Designing a nanobody against a CHRD domain-containing protein

The target is a CHRD domain-containing protein from Pseudomonadota: MPPVQTLAVGSGTIDVAADGTVSGSVKTTGVDGMAAHIHHGAAGANGPVIIPLTKGDAGTWSVPAGAKLTPEQMKAYQAGELYVNVHSAANKGGEVRAQLKP

The starting binder is a nanobody, numbered sequentially along its chain: QVQLVESGGSLVQPGGSLRLSCAASGRTDLIYIVGWFRQAPGKEREFVAAIYLLFDDTNYADSAKGRFTLSRDNTKNTVYLQMNSLKPDDTAVYYCAAGSLSDDLTRLEEYHYWGQGTQVTVSS

Folding the sequences together gives this model.
Amino acid sequence: MPPVQTLAVGSGTIDVAADGTVSGSVKTTGVDGMAAHIHHGAAGANGPVIIPLTKGDAGTWSVPAGAKLTPEQMKAYQAGELYVNVHSAANKGGEVRAQLKP
Amino acid sequence: QVQLVESGGSLVQPGGSLRLSCAASGRTDLIYIVGWFRQAPGKEREFVAAIYLLFDDTNYADSAKGRFTLSRDNTKNTVYLQMNSLKPDDTAVYYCAAGSLSDDLTRLEEYHYWGQGTQVTVSS
């Protein structure tokens, strides 16, 4: 997928407050998503899941209520080392990905 | 966050069998693949077998096919590696590893949590 045969498009916002509280959502089109997460990883690298996102309607994935970064994860966020990723059956490693911008 | 503990490693004669266990604890909702790797003295850590937790879909190294079988007990957050027809070449430290969803389960970099390892020795 991705460069393979996708028309996938991602949009939305993920917000990180000063106290580490995370909120927001992303929406994709052209993706049959099976899971979505916020991960810890620099651009070009894969990393562990830190926050699983909740599936909503029409390709929407939302940060669950109460989601909060640890101090270490906040440092990663400030360094540009967190990303959101939507996984599909065709692209289990991820189909739509974007680094979170501090 | 996620801790993995292997057990079941032992000394066994050629042709024998062992069952390795990998028990996961902590934030187990963050892991999506579990794999077994092994490392013999002086060699690189190599892939043995792995499973996608969401699909129960398994992948085996050529050296393991037909002899090793993965299974799991979801109620105990445990993955098992049944090892039959063991050979001296299977002697190694066996490591359990876990990670996110990946297109290639054989790559070490797809695994973000690692156990301490359990020794398997096959000796006549």

Every structure and outcome here is a computational prediction, and none is a laboratory measurement.

Round 1 mutates the binder with L30→R and Y32→H in CDR1 and Y52→L in CDR2. Predicted affinity falls sharply. In the starting design, L30 rests on the target's V49 and P52, Y32 hydrogen-bonds to the target's H37 and touches V49, and Y52 lies against the target's K92. The variant cannot be placed reliably. A charge on that nonpolar patch and a shorter ring at 32 are both plausible costs.

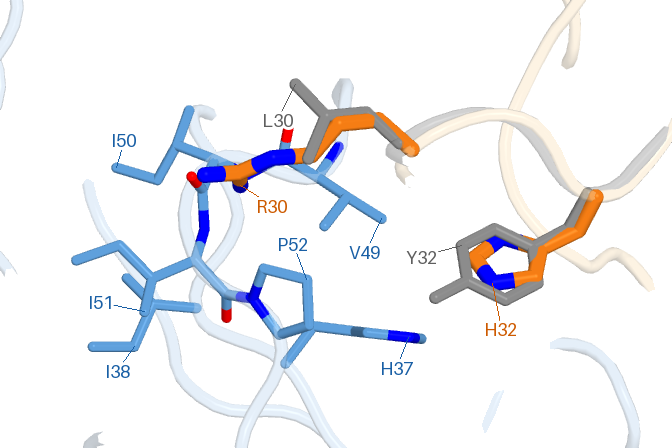
Y32→H and L30→R, overlaid on the earlier pose near the target's H37, V49 and P52, with old side chains gray, new ones orange and target residues blue. Each close-up shows one of several predicted models, with close polar atoms joined by dashes; the text counts only contacts that most of the models share.

Round 2 tries Y52→R and L54→V in CDR2. The predicted effect is positive, and both join the best design so far. V54 grazes the target's M34 and A35, where leucine had no lasting contact. R52 still lies against the target's K92, despite their shared positive charge. The binder's F55 gains the target's S88 and A89, and its L30 gains I50. A better-seated loop may outweigh the repulsion, though neither mutation can be credited alone.

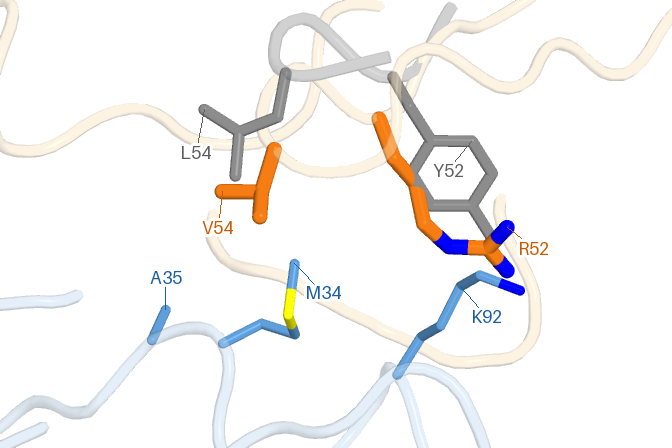
Y52→R and L54→V with the target's M34, A35 and K92.

Round 3 combines R27→Y in CDR1 with L101→M and Y113→R in CDR3. The set is predicted to be severely damaging. R27 and Y113 only brushed the target, around P52 and P48 respectively, while L101 sat against the target's H87. Swapping that branched leucine for flexible methionine could loosen the fit, but the variant has no dependable pose to check.

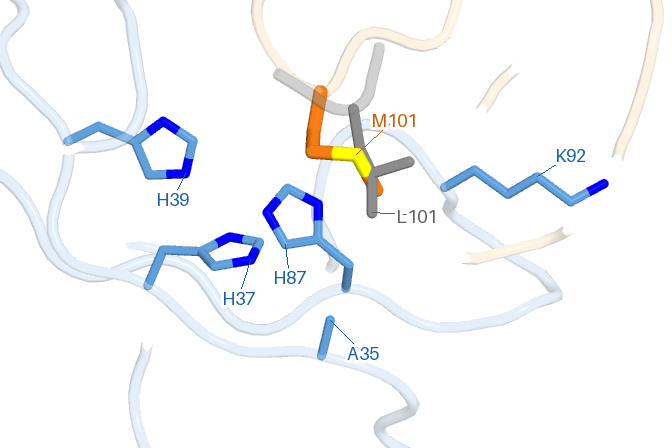
L101→M near the target's H37, H39 and H87.

In round 4, the mutations are Y32→F, R52→E and D103→T. Predicted affinity is much lower. Glutamate might seem a natural partner for the target's K92, but the same variant removes the hydroxyl from Y32, which bonded to the target's H37, and the carboxylate from D103, which bonded to the target backbone at K92 and G93. With the new pose uncertain, the charge swap cannot be judged separately.

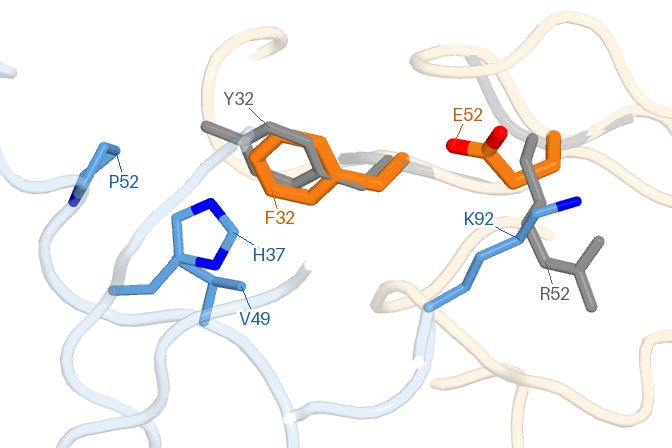
Y32→F and R52→E with the target's H37, V49 and K92.

Round 5 makes a single mutation in CDR2, F55→L, which is predicted to be deleterious. Phenylalanine spans the target's M34, S88, A89 and K92, whereas leucine reaches only M34 and K92. The binder's S100 also loses its hydrogen bond to the target's G47 backbone, and added contacts from the binder's D103 and Y113 do not compensate. The broad ring appears to cover this surface better, so F55 stays.

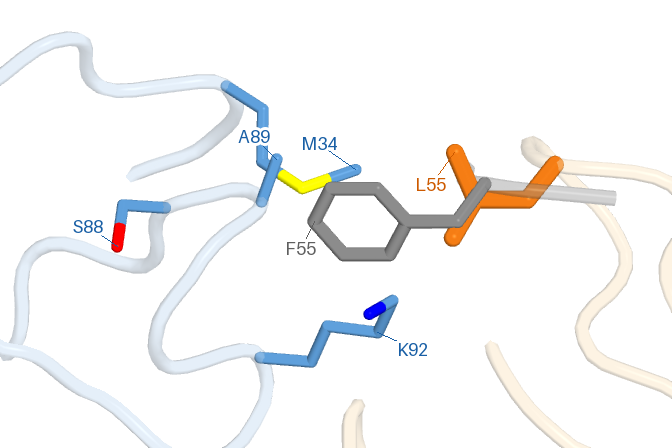
F55→L against the target's M34, S88, A89 and K92.

Round 6 brings together L30→I, F55→L and S100→R. The predicted effect is strongly negative, and no clear binding arrangement emerges. F55→L is already unfavorable alone. In addition, isoleucine reshapes the side chain covering the target's V49, I50 and P52, and arginine puts bulk where a small serine bonded to the target's G47 backbone.

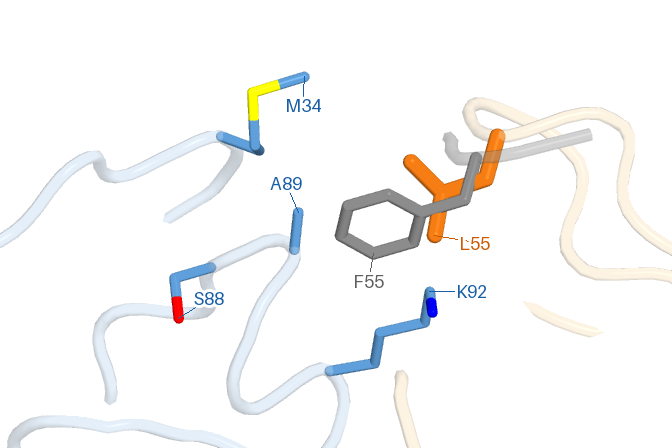
F55→L, overlaid on the earlier pose, with the target's M34, S88, A89 and K92.

Round 7 pairs D29→M in CDR1 with E110→I in CDR3. Predicted affinity drops steeply. D29 only skimmed the target's P52, but E110 hydrogen-bonded to the target's N46, which an isoleucine side chain cannot do. Losing that bond is a reasonable suspect, although both mutations remove a negative charge and the variant's position is unresolved.

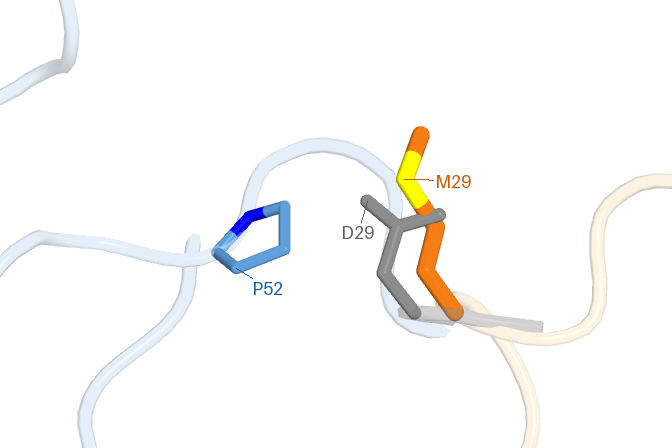
D29→M beside the target's P52.

Round 8 tests D29→Y, V54→P and F55→W, which together are predicted to be highly deleterious. Larger rings arrive where D29 grazed the target's P52 and where F55 covered the target's M34 and its neighbors. Proline also constrains the CDR2 backbone right beside the new tryptophan. Crowding or a distorted loop could be responsible, but there is no trustworthy pose to distinguish them.

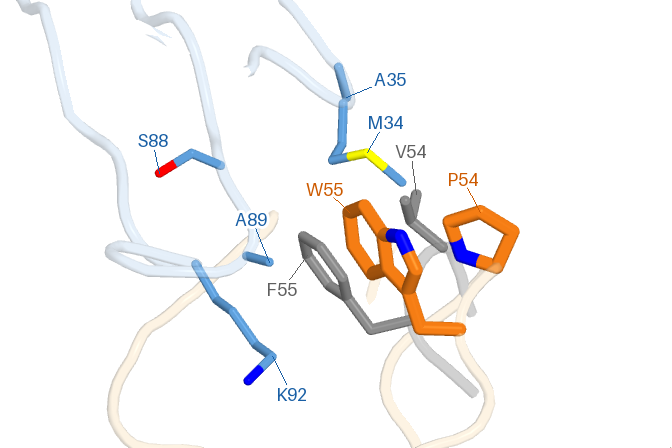
F55→W and V54→P, overlaid on the earlier pose, near the target's M34, A35, S88 and K92.

Round 9 changes only H112→Y in CDR3. Predicted affinity rises, making this the best design so far. Histidine lay against the target's G47 and P48; tyrosine keeps those contacts and adds a hydrogen bond to the G47 backbone. Aromatic rings sit well against proline, and glycine leaves its backbone accessible, so tyrosine probably suits both features of this loop.

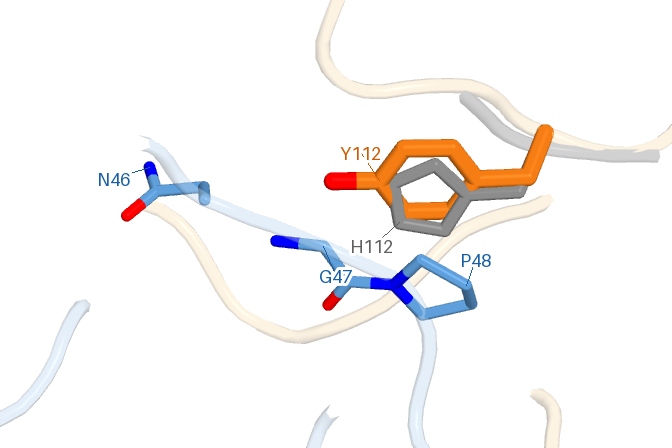
H112→Y with the target's N46, G47 and P48.

Round 10 tries V54→P by itself. Predicted affinity is far lower. In the best design so far, valine rests on the target's M34, and proline loses that contact. The binder's F55 also lets go of the target's S88, and the binder's D57 loses its salt bridge to the target's K92. The binder's D103 gains a bond to the K92 backbone, but proline's rigidity seems to unsettle much of CDR2.

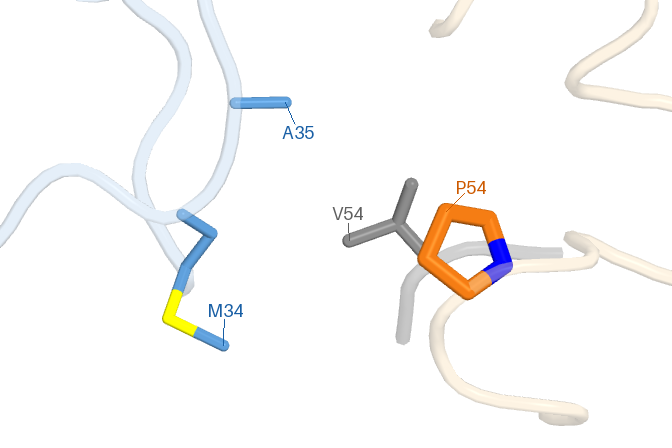
V54→P near the target's M34 and A35.

For round 11, the mutations are Y32→F, R52→Y and L101→D. They are predicted to be very damaging. F32 keeps the target's H37 but trades V49 for H87, and Y52 stays against the target's K92. D101 leaves H87 for the target's H39 and G93 and forms hydrogen bonds with N46, Y83 and N85. These new bonds may not repay the cost of taking a carboxylate out of water, though its share of the loss is unknown.

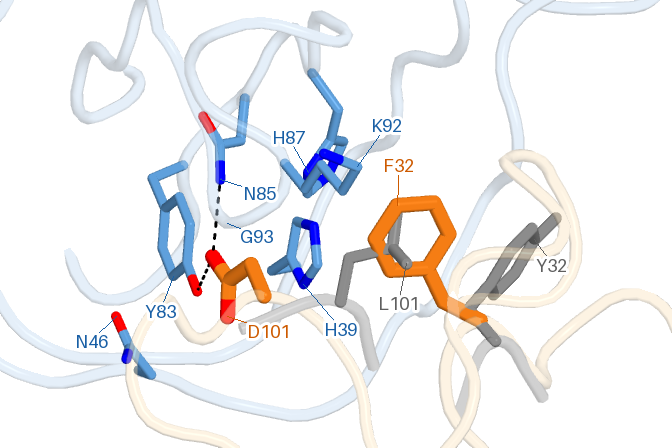
L101→D and Y32→F among the target's H39, N46, Y83, N85 and H87.

Round 12 introduces S100→A, T106→S and L108→P, all in CDR3. The combination is predicted to be advantageous and becomes the best design so far. Alanine gives up serine's hydrogen bond to the target's G47 backbone and only lightly touches H39, G47 and V49. Binder positions 106 and 108 have no persistent target contact before or after. The contacts do not explain the gain, which might come from the loop's shape.

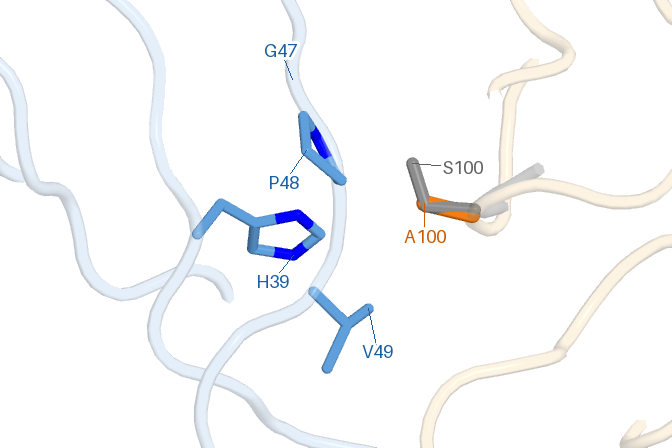
S100→A near the target's H39, G47, P48 and V49.

In round 13, the lone mutation is L101→W, and predicted affinity falls a long way. Tryptophan keeps leucine's contact with the target's H87 and also reaches A35, H37 and K92. Meanwhile the binder's L30, V54 and F55 lose the target's I50, M34 and S88, respectively. The large ring may prop the interface open, gaining locally at the expense of the other loops.

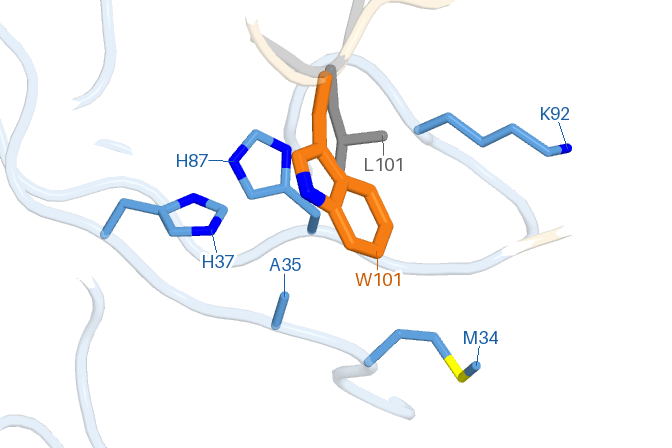
L101→W among the target's A35, H37, H87 and K92.

Round 14 applies F55→V, D57→E and Y112→T. The predicted effect is heavily negative, and the binder finds no convincing placement. Small branched side chains replace the rings covering the target's M34 patch and its G47 and P48. Glutamate keeps the charge of D57 but lengthens the side chain that formed a salt bridge with the target's K92. The lost rings are likely contributors.

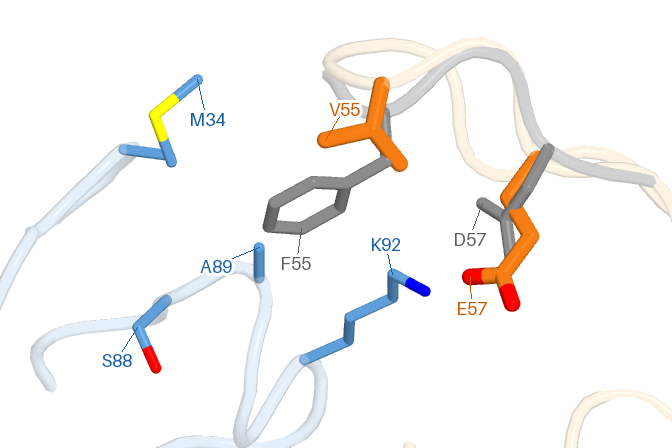
F55→V and D57→E, overlaid on the earlier pose, with the target's M34, S88, A89 and K92.

Round 15 makes D29→A and Y32→L in CDR1. Predicted affinity is substantially lower. Alanine retains only a faint contact with the target's P52, where aspartate had been resting. Leucine still touches the target's H37 and V49 but cannot supply tyrosine's hydrogen bond to H37. This suggests that nonpolar contact alone is not enough at 32, although the change at 29 may matter too.

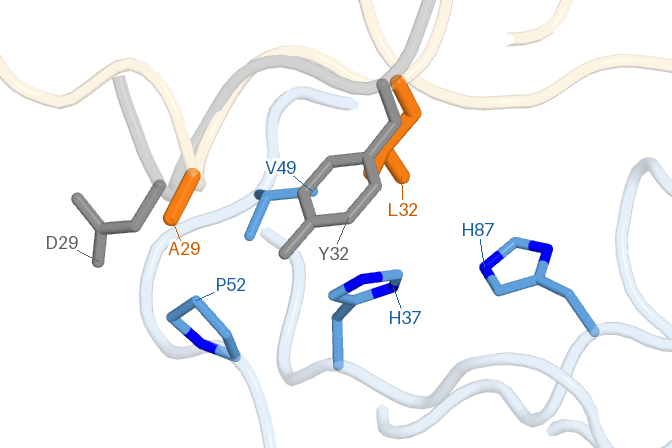
Y32→L and D29→A with the target's H37, V49 and P52.

Round 16 couples Y32→H with F55→L, a pair predicted to be strongly deleterious. Histidine can form hydrogen bonds, but it is shorter than tyrosine and may not reach the target's H37 in the same way. Leucine at 55 previously fell short of the target's S88 and A89. The variant's pose is too uncertain to confirm either explanation.

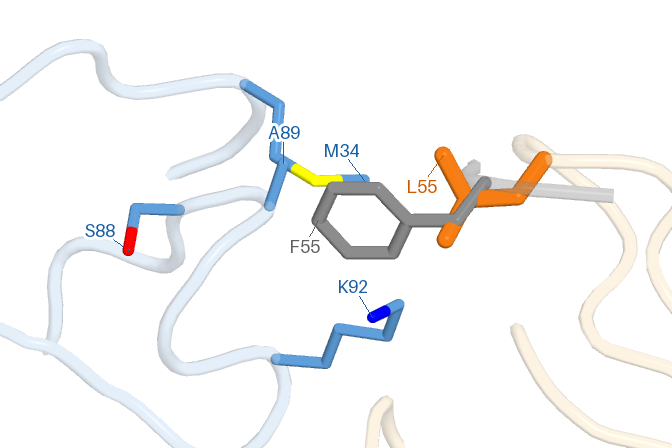
F55→L beside the target's M34, S88, A89 and K92.

Round 17 tries Y32→F with Y112→H. Predicted affinity falls. F32 keeps the target's H37 and V49 and adds P52, while H112 stays on the target's G47 and P48. However, the hydrogen bonds both tyrosines made are gone, as is the one from the binder's E110 to the target's N46. Since Y112→H undoes the gain of round 9, the cost of Y32→F itself remains unclear.

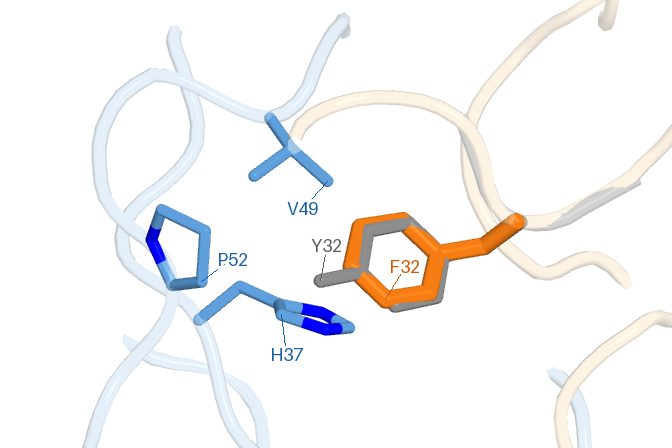
Y32→F with the target's H37, V49 and P52.

Round 18 combines L30→I and F55→W. The predicted effect is negative and large. Isoleucine holds the target's V49 and P52 but loses I50, and tryptophan reaches no target residue beyond those phenylalanine did. The binder's R27 and D103 gain bonds to the target backbone, while its D57 sits less snugly against the target's K92 and its E110 loses the bond to N46. Even these conservative swaps seem to shift the wider fit.

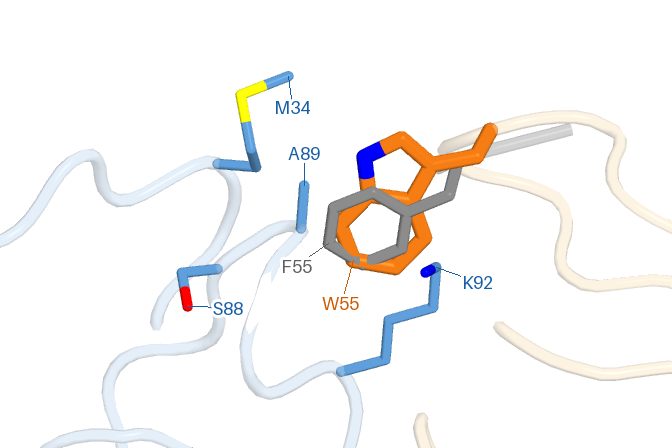
F55→W against the target's M34, S88, A89 and K92.

Round 19 alters CDR3 with A100→K, L101→D and D103→N. Predicted affinity drops sharply, and no reliable pose is found. Charged side chains replace the small alanine near the target's H39 and V49 and the leucine on its H87, while the aspartate bonded to the target's G93 backbone loses its charge. Any of these could disrupt the loop's fit.

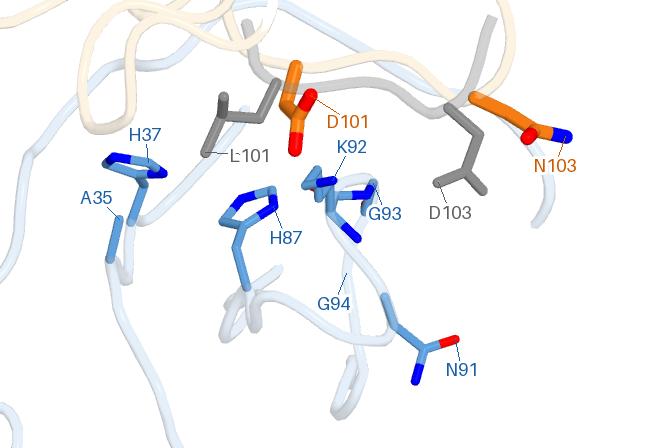
L101→D and D103→N, overlaid on the earlier pose, near the target's H37, H87, K92 and G93.

The best design overall comes from round 12 and carries Y52→R, L54→V, S100→A, T106→S, L108→P and H112→Y. Its modelled interface is confident, and its predicted affinity is far higher than that of the starting design.

Its sequence is: QVQLVESGGSLVQPGGSLRLSCAASGRTDLIYIVGWFRQAPGKEREFVAAIRLVFDDTNYADSAKGRFTLSRDNTKNTVYLQMNSLKPDDTAVYYCAAGALSDDLSRPEEYYYWGQGTQVTVSS

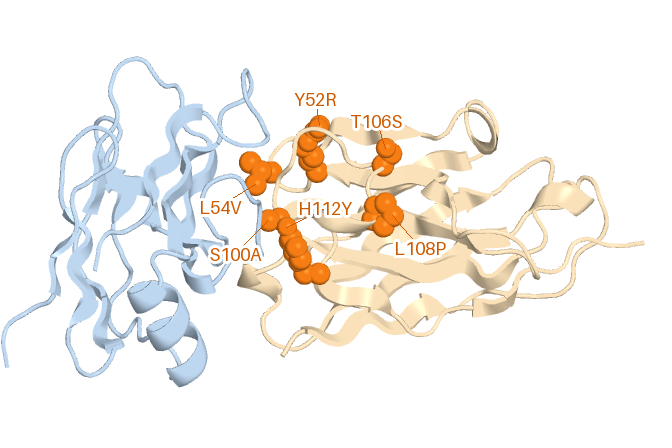
The whole final complex, with the target pale blue, the binder pale orange and side chains that differ from the start as orange spheres.

Against this target, the predictions favor closely fitting nonpolar side chains supported by well-placed polar ones. In the binder's CDR1, that means leucine at 30 over the target's V49, I50 and P52, and tyrosine at 32 bonding to H37, though neither position was changed alone. In CDR2, they favor valine at 54 on the target's M34 and phenylalanine at 55 reaching across to S88 and A89, with aspartate at 57 pairing with K92. Arginine at 52 is accommodated beside that lysine.

In the binder's CDR3, the predictions favor a small residue at 100, a medium-sized leucine at 101 against the target's H87, and tyrosine at 112 on G47 and P48. The binder's D103 and E110 supply hydrogen bonds to the target's G93 backbone and N46.

The clearest things to avoid, each predicted to be damaging by itself, are proline at binder position 54, leucine at 55 and tryptophan at 101. Combinations that put a charge at 30, 100 or 101, or replace the tyrosine at 32, also fare poorly. Extra contacts at one position are not predicted to help when they come at the expense of the neighboring loops' fit.